Side-chain preferences of a nanobody against a DUF3297 family protein

The surface covered by the binder combined a short helix, several strands and neighbouring loops of the target, a DUF3297 family protein from a Pseudomonadota bacterium. The binder, a 125-residue nanobody, approached it with its CDR2 and CDR3 loops. Every structure and change in binding described here came from a computational model's assessment of predicted interfaces, not from measurement.

Target sequence: MTDAPPDRLSVDPDSPFHDAKALERGVGVRFRGTEKNNVEEYCVSEGWVRLAVGNTLDRKGKQLTIKYSGPVEPYFKDA

Starting nanobody: QVQLVESGGGSVQAGGSLRLSCAASGTTLSRSVVGWFRQAPGKEREGVAALSSRAGVTYYADSVKGRFTVSLDNAKNTVYLQMNSLKPEDTALYYCAAAERLTLGWYLEENFDYWGQGTQVTVSA

Folding the sequences together gives this model.
Amino acid sequence: MTDAPPDRLSVDPDSPFHDAKALERGVGVRFRGTEKNNVEEYCVSEGWVRLAVGNTLDRKGKQLTIKYSGPVEPYFKDA
Amino acid sequence: QVQLVESGGGSVQAGGSLRLSCAASGTTLSRSVVGWFRQAPGKEREGVAALSSRAGVTYYADSVKGRFTVSLDNAKNTVYLQMNSLKPEDTALYYCAAAERLTLGWYLEENFDYWGQGTQVTVSA
């Protein structure tokens, strides 16, 4: 079995899907077959990514994202 | 207007230590992603270390793990790179960089918006 990133991963430290070990190794994401460099959260089993929207934070200090559905292929950048 | 100013570079013999500093204005580093990059002559610029205090994560390139430590002084709005056990292959121009946005590729060069002018580190055999 190859070493693979978690099914769901978020950069948000308040998320239950935050995983410092994975983030420190580095995770790349291909979405619909294309490398995306602005992904802030993904879920493979549910088939979506959350992409960054500008540099603006919301009223709670969270980074704004938009959710897009489709096939997600995360990979560790050190593999 | 964001400004990053590196200091602390210099010449040292192999096995020695240096501490680089990067003082920031126009942004708060504790809310930013901060990184150190280096470029040796004839080579592409490469990531060395990065820190996001907000997310509680650090990154180190394999070539520097165990030897380099990135840290942040919130009161001085200054990030440091402590470089121990220096080798001649660490010789490079070292850049401080910052980003306002945290993504999964947070430590990669393409995600950094602001850059310092660089400070030279030279390690003699």

Residues are numbered sequentially along each chain, without an antibody numbering scheme. Each candidate was made by editing the best nanobody so far, the incumbent, and was compared with it.

(1) Changing Arg54 to Gly and Tyr59 to Lys in CDR2, with Arg101 to Gln in CDR3, reduced predicted binding. Arg54 had hydrogen-bonded to target Gln63, whereas glycine made no lasting contact. Arg101 had formed a salt bridge with target Glu40, which neutral glutamine could not replace. The binder shifted, bringing Gln101 against target Lys77 and Lys59 against target Asn55 and Leu57, and losing backbone hydrogen bonds to target Glu24 and Gln63. No edit could be blamed individually.

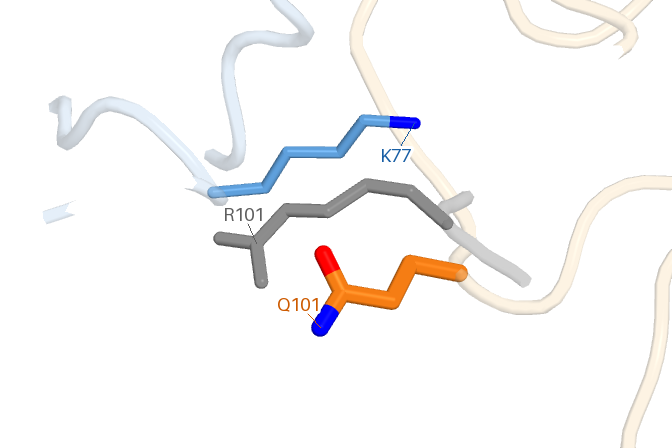
Arg101 to Gln beside target Lys77, with the old binder laid onto the new pose and the old side chain gray, the new one orange and target residues blue. Only one of the repeated predictions is pictured each time, with dashes for its possible hydrogen bonds; the text goes by what most predictions agree on, which may be fewer bonds.

(2) A candidate combining Ala55 to Thr in CDR2 with Thr103 to Ile and Tyr107 to Asn in CDR3 ranked worse. The pose moved, and position 55 exchanged a backbone hydrogen bond to target His18 for contact with target Pro13. Ile103 lost threonine's packing against target Asn38 and Glu40, while Asn107 kept a hydrogen bond to the target Arg25 backbone but left Gly26. Binder Val57 also lost its helix contacts, which new contacts from binder Tyr59 and Lys65 apparently did not offset.

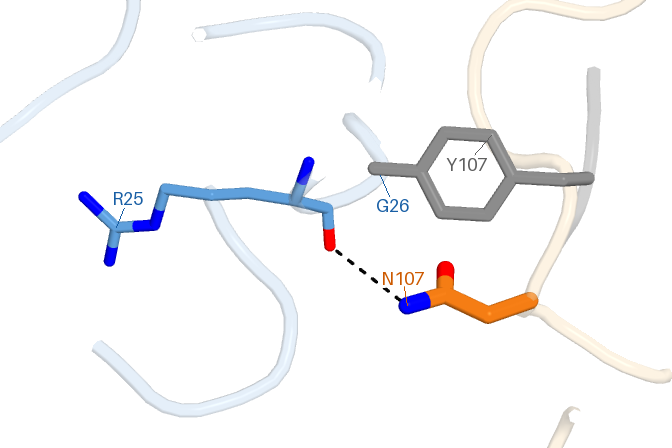
Tyr107 to Asn with target Arg25 and Gly26, the old binder laid onto the new pose.

(3) With Leu102 to Lys, Gly105 to Ile and Tyr107 to Ser in CDR3, the nanobody was far less likely to bind, by the model. It could not be placed reliably. Leu102 had lain against target Val11, Gly105 near Val27 and Tyr107 against Gly26, so added charge, added bulk or the missing ring could each have contributed.

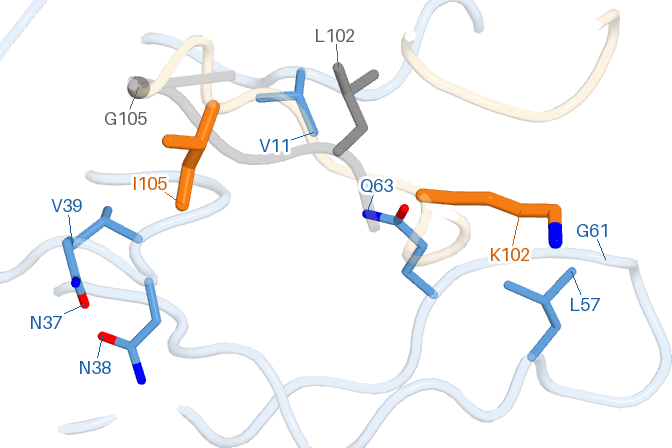
Leu102 to Lys and Gly105 to Ile laid onto the earlier pose, with target residues including Val11, Asn37, Val39 and Gln63.

(4) Val57 to His, in CDR2, was expected to reduce affinity sharply. Valine had nestled against Ala20, Leu23 and Glu24 of the target helix. Histidine kept Leu23 and hydrogen-bonded to target His18, but binder Ala55 and Thr58 lost their backbone hydrogen bonds to His18 and Glu24. The polar ring probably disturbed the seating of the loop.

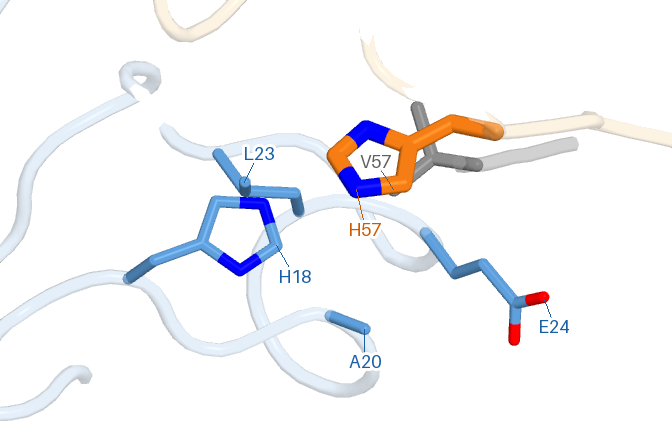
Val57 to His with target His18, Ala20, Leu23 and Glu24.

(5) Editing Val57 to Ile improved predicted binding, and this candidate became the incumbent. Isoleucine met the same target residues, Ala20, Leu23 and Glu24. It retained valine's branched, nonpolar character, and its extra carbon plausibly filled the space against the helix more completely.

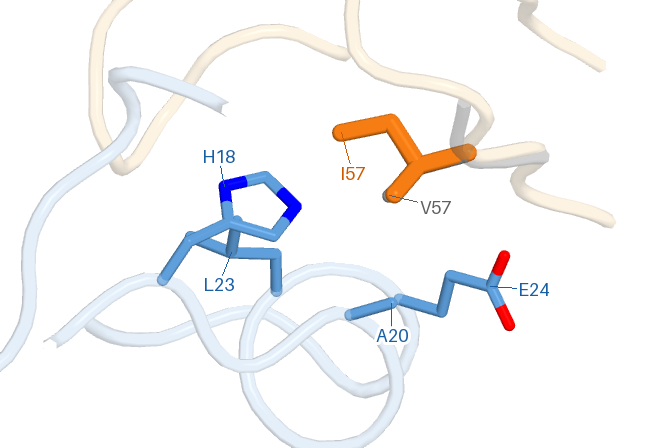
Val57 to Ile with target His18, Ala20, Leu23 and Glu24.

(6) The CDR3 edit Leu102 to Asn ranked worse. Asparagine preserved the contact with target Val11 and the backbone hydrogen bond to target Gln63, but an amide was presumably a poorer partner for valine. Next door, binder Arg101 lost its salt bridge to target Glu40, although hydrogen bonds appeared towards target Asn55 and Gly61.

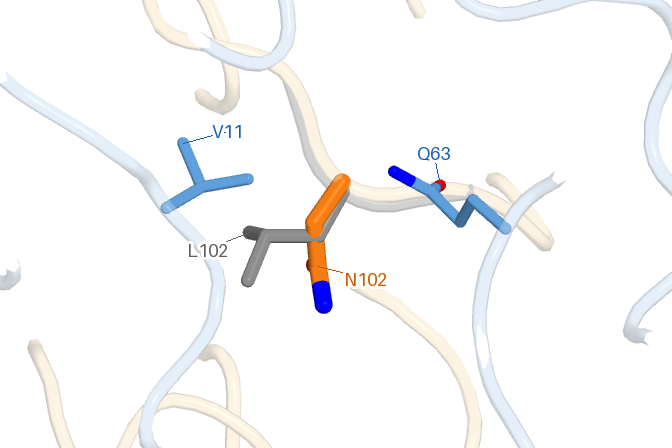
Leu102 to Asn with target Val11 and Gln63.

(7) Gly56 to Phe, in CDR2, left predicted binding essentially unchanged, and the incumbent stood. Glycine had only grazed target Glu24, and phenylalanine merely brushed Ala20 and Glu24. The ring seemed to find little surface to cover.

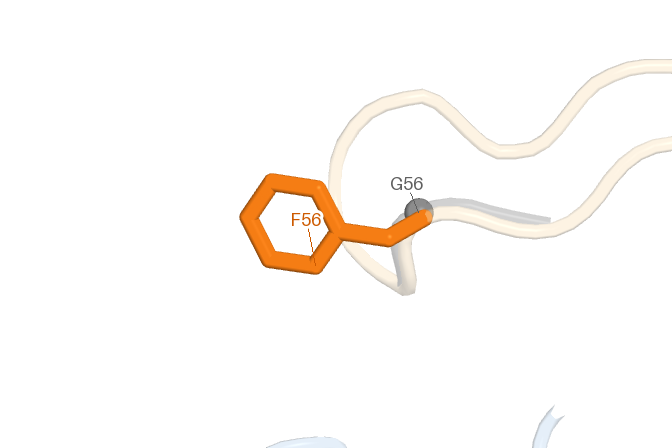
Gly56 to Phe, with no target residue close enough to be drawn.

(8) Together, Tyr59 to Phe in CDR2 and Glu100 to Gln and Leu108 to Tyr in CDR3 ranked about level with the incumbent and were not retained. Position 59 stayed at the fringe of target Glu24, and position 108 stayed against target Lys77. Gln100 settled more closely on target Asn55 than glutamate had, without evident benefit.

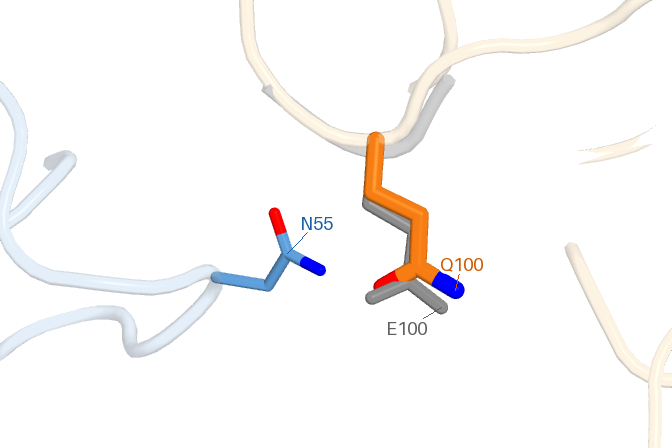
Glu100 to Gln with target Asn55.

(9) Predicted binding was greatly reduced by Ile57 to Tyr in CDR2 combined with Glu100 to Tyr and Leu104 to Val in CDR3. No dependable pose emerged. Leu104 had occupied a hydrophobic patch of target Leu9, Val11, Val39 and Tyr42, pairing its backbone with that of Val39. Shorter valine may have underfilled this patch, and Tyr57 may have crowded the helix, but these effects could not be separated from each other or from that of Tyr100.

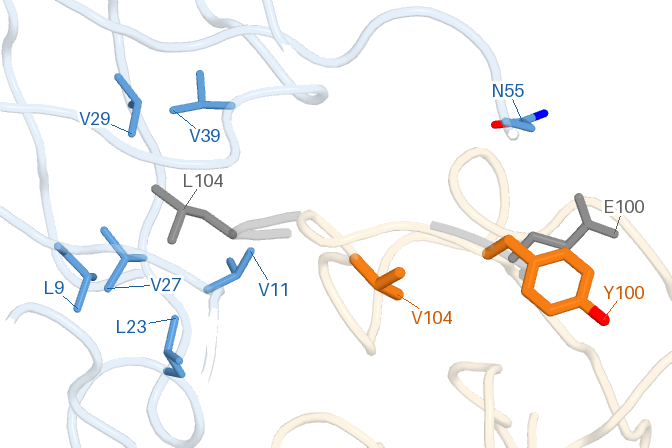
Leu104 to Val and Glu100 to Tyr laid onto the earlier pose, with target residues including Leu9, Val11, Val39 and Asn55.

(10) Replacing Leu102 with Gln made the nanobody less likely to bind, by the model. The backbone hydrogen bond to target Gln63 survived, but the side chain left target Val11 to lie against Gln63. Binder Arg101 also lost its hold on target Glu40 and Gly54. As with asparagine, a polar group appeared ill suited to this spot.

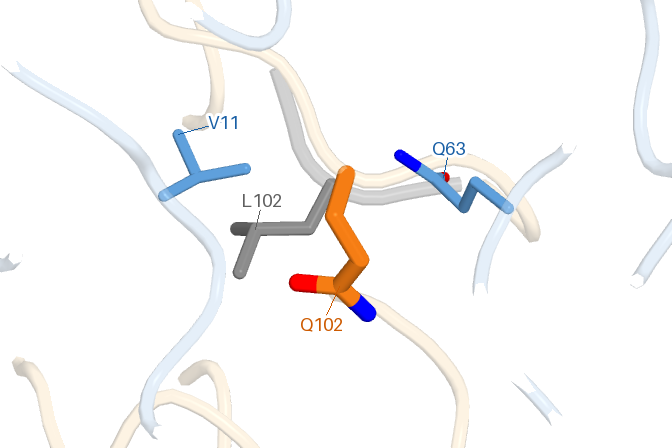
Leu102 to Gln with target Val11 and Gln63.

(11) The Ile57 to Pro candidate ranked far worse. Proline still touched target Leu23 and Glu24 but no longer Ala20, and binder Thr58 lost its backbone hydrogen bond to Glu24. Proline restricts the main chain, which probably kept CDR2 from lying properly along the helix.

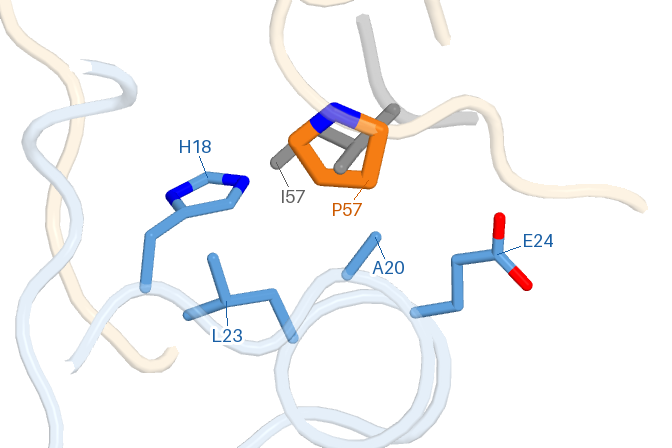
Ile57 to Pro with target His18, Ala20, Leu23 and Glu24.

(12) For Leu102 to Arg, a large reduction in affinity was expected. The model found no convincing arrangement of the complex, so new contacts could not be assessed. A long, charged side chain was presumably hard to accommodate where leucine had covered target Val11.

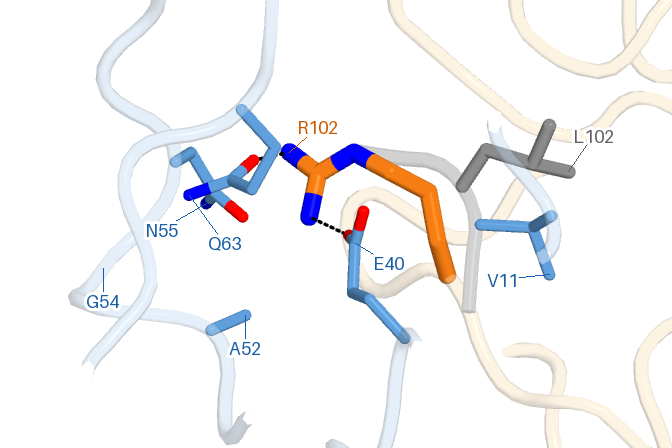
Leu102 to Arg laid onto the earlier pose, with target Val11, Glu40, Ala52, Gly54, Asn55 and Gln63.

(13) Leu102 to Phe reduced predicted binding. Both the packing on target Val11 and the backbone hydrogen bond to Gln63 persisted, so the contacts did not explain the result. Hydrophobicity alone seemed insufficient, and leucine's size and shape may also have mattered.

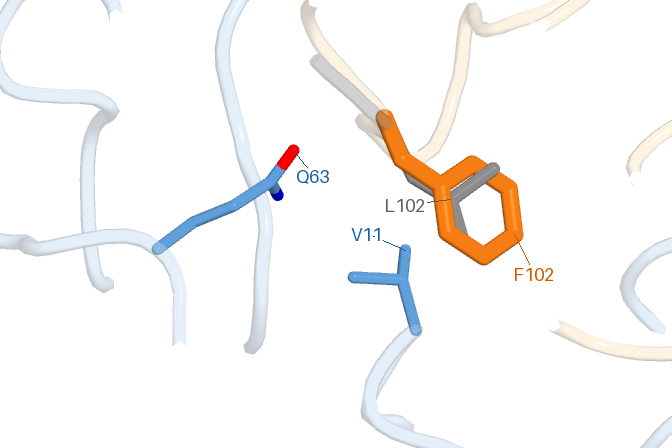
Leu102 to Phe with target Val11 and Gln63.

(14) After the CDR3 edit Trp106 to Val, the candidate ranked far worse. Tryptophan had donated a hydrogen bond to the backbone of target Leu23, which valine scarcely reached. The loop's contacts rearranged: binder Leu104 engaged target Val27, Tyr107 met target Glu24, and Thr103 left target Glu40. The loss could have reflected the missing bond or the missing bulk.

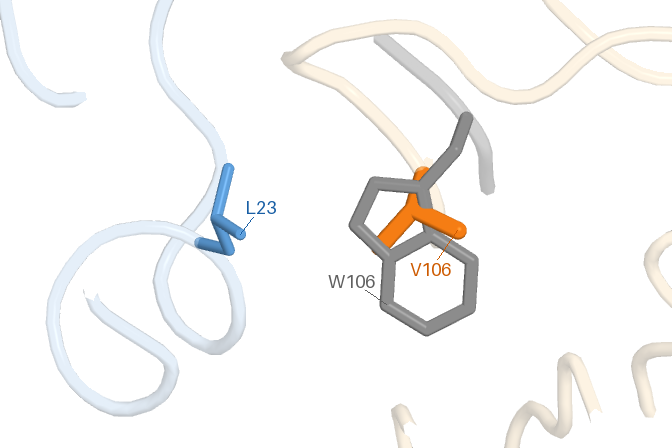
Trp106 to Val with target Leu23.

(15) Trp106 to Phe was expected to enhance affinity and was carried forward alongside Ile57. Phenylalanine also gave up the hydrogen bond to target Leu23, showing that bond to be dispensable. Binder Tyr59 now rested on target Arg25 and Gly26, and binder Tyr107 hydrogen-bonded to the target Val27 backbone. A smaller aromatic ring may have let these neighbours settle while preserving support that valine could not give.

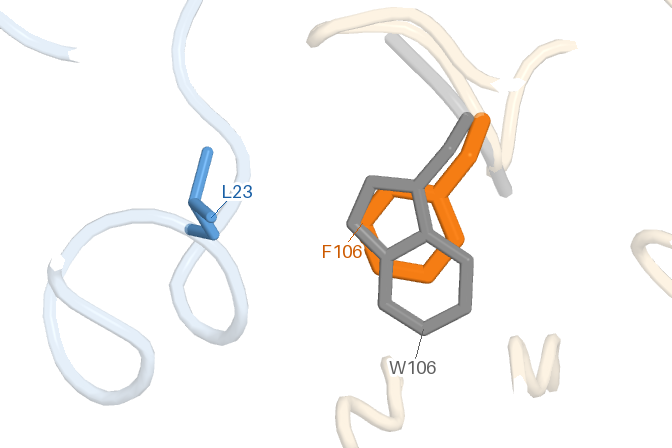
Trp106 to Phe with target Leu23.

(16) Three CDR3 edits, Thr103 to Val, Gly105 to Ser and Glu110 to Leu, together improved predicted binding and gave a new incumbent. Val103 packed against target Asn38 and Val39, where threonine had met Asn38 and Glu40. Ser105 added a hydrogen bond to the backbone of target Asn37, and Leu110 leaned on Asn37 in place of glutamate's hydrogen bond. The gain came despite losing the bond from binder Glu100 to target Asn55 and the salt bridge from binder Arg101 to target Glu40. A closer fit around Asn37 to Val39 was a plausible cause, though no edit was tested alone.

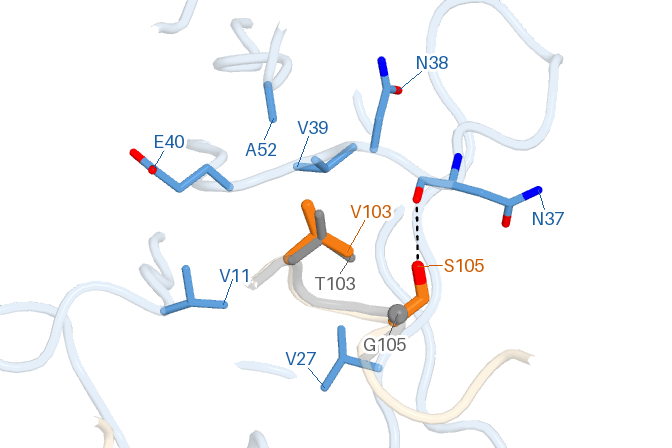
Thr103 to Val and Gly105 to Ser, with target residues including Asn37, Asn38, Val39 and Glu40.

(17) Glu100 to Met, in CDR3, made no appreciable difference to predicted binding and was not adopted. Methionine lay against target Asn55 as glutamate had, suggesting that this contact did not depend on charge.

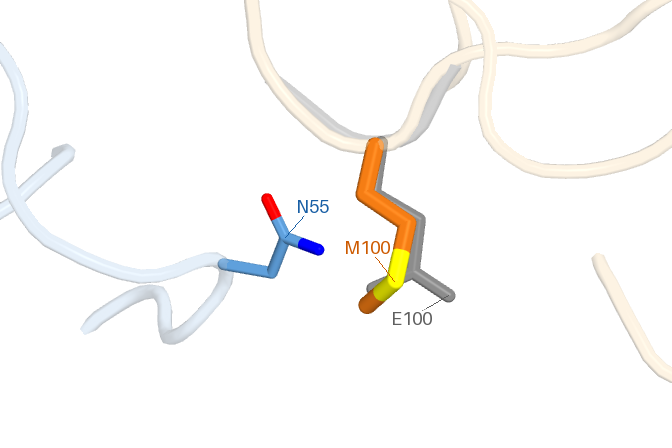
Glu100 to Met with target Asn55.

The best design overall was therefore candidate 16, carrying Ile57, Val103, Ser105, Phe106 and Leu110. It ranked far better than the starting nanobody, and its interface was predicted with confidence.

Final nanobody: QVQLVESGGGSVQAGGSLRLSCAASGTTLSRSVVGWFRQAPGKEREGVAALSSRAGITYYADSVKGRFTVSLDNAKNTVYLQMNSLKPEDTALYYCAAAERLVLSFYLELNFDYWGQGTQVTVSA

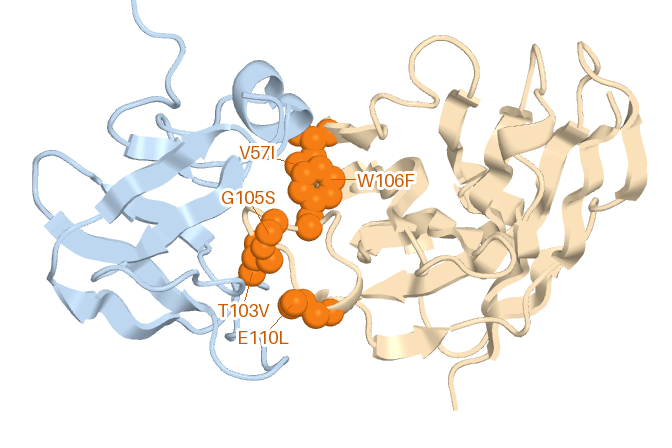
The whole final complex, with the target pale blue, the binder pale orange and side chains that differ from the start as orange spheres.

For this target, the predictions favored nonpolar side chains of fitting size, supported by hydrogen bonds involving the backbone. In CDR2, they preferred isoleucine at position 57 against the target helix, with binder Ala55 and Thr58 bonded to target His18 and Glu24. In CDR3, they preferred leucine at 102 against target Val11 and phenylalanine at 106. Leu104 lay in the target's hydrophobic patch and Tyr107 beside target Gly26, although neither was varied alone. Val103, Ser105 and Leu110 were favored as a set along target Asn37 to Val39. Binder positions 56 and 100 appeared tolerant, and the salt bridge to target Glu40 was not essential. The predictions argued against histidine or proline at 57, amide, charged or aromatic replacements at 102, and a side chain as small as valine at 106.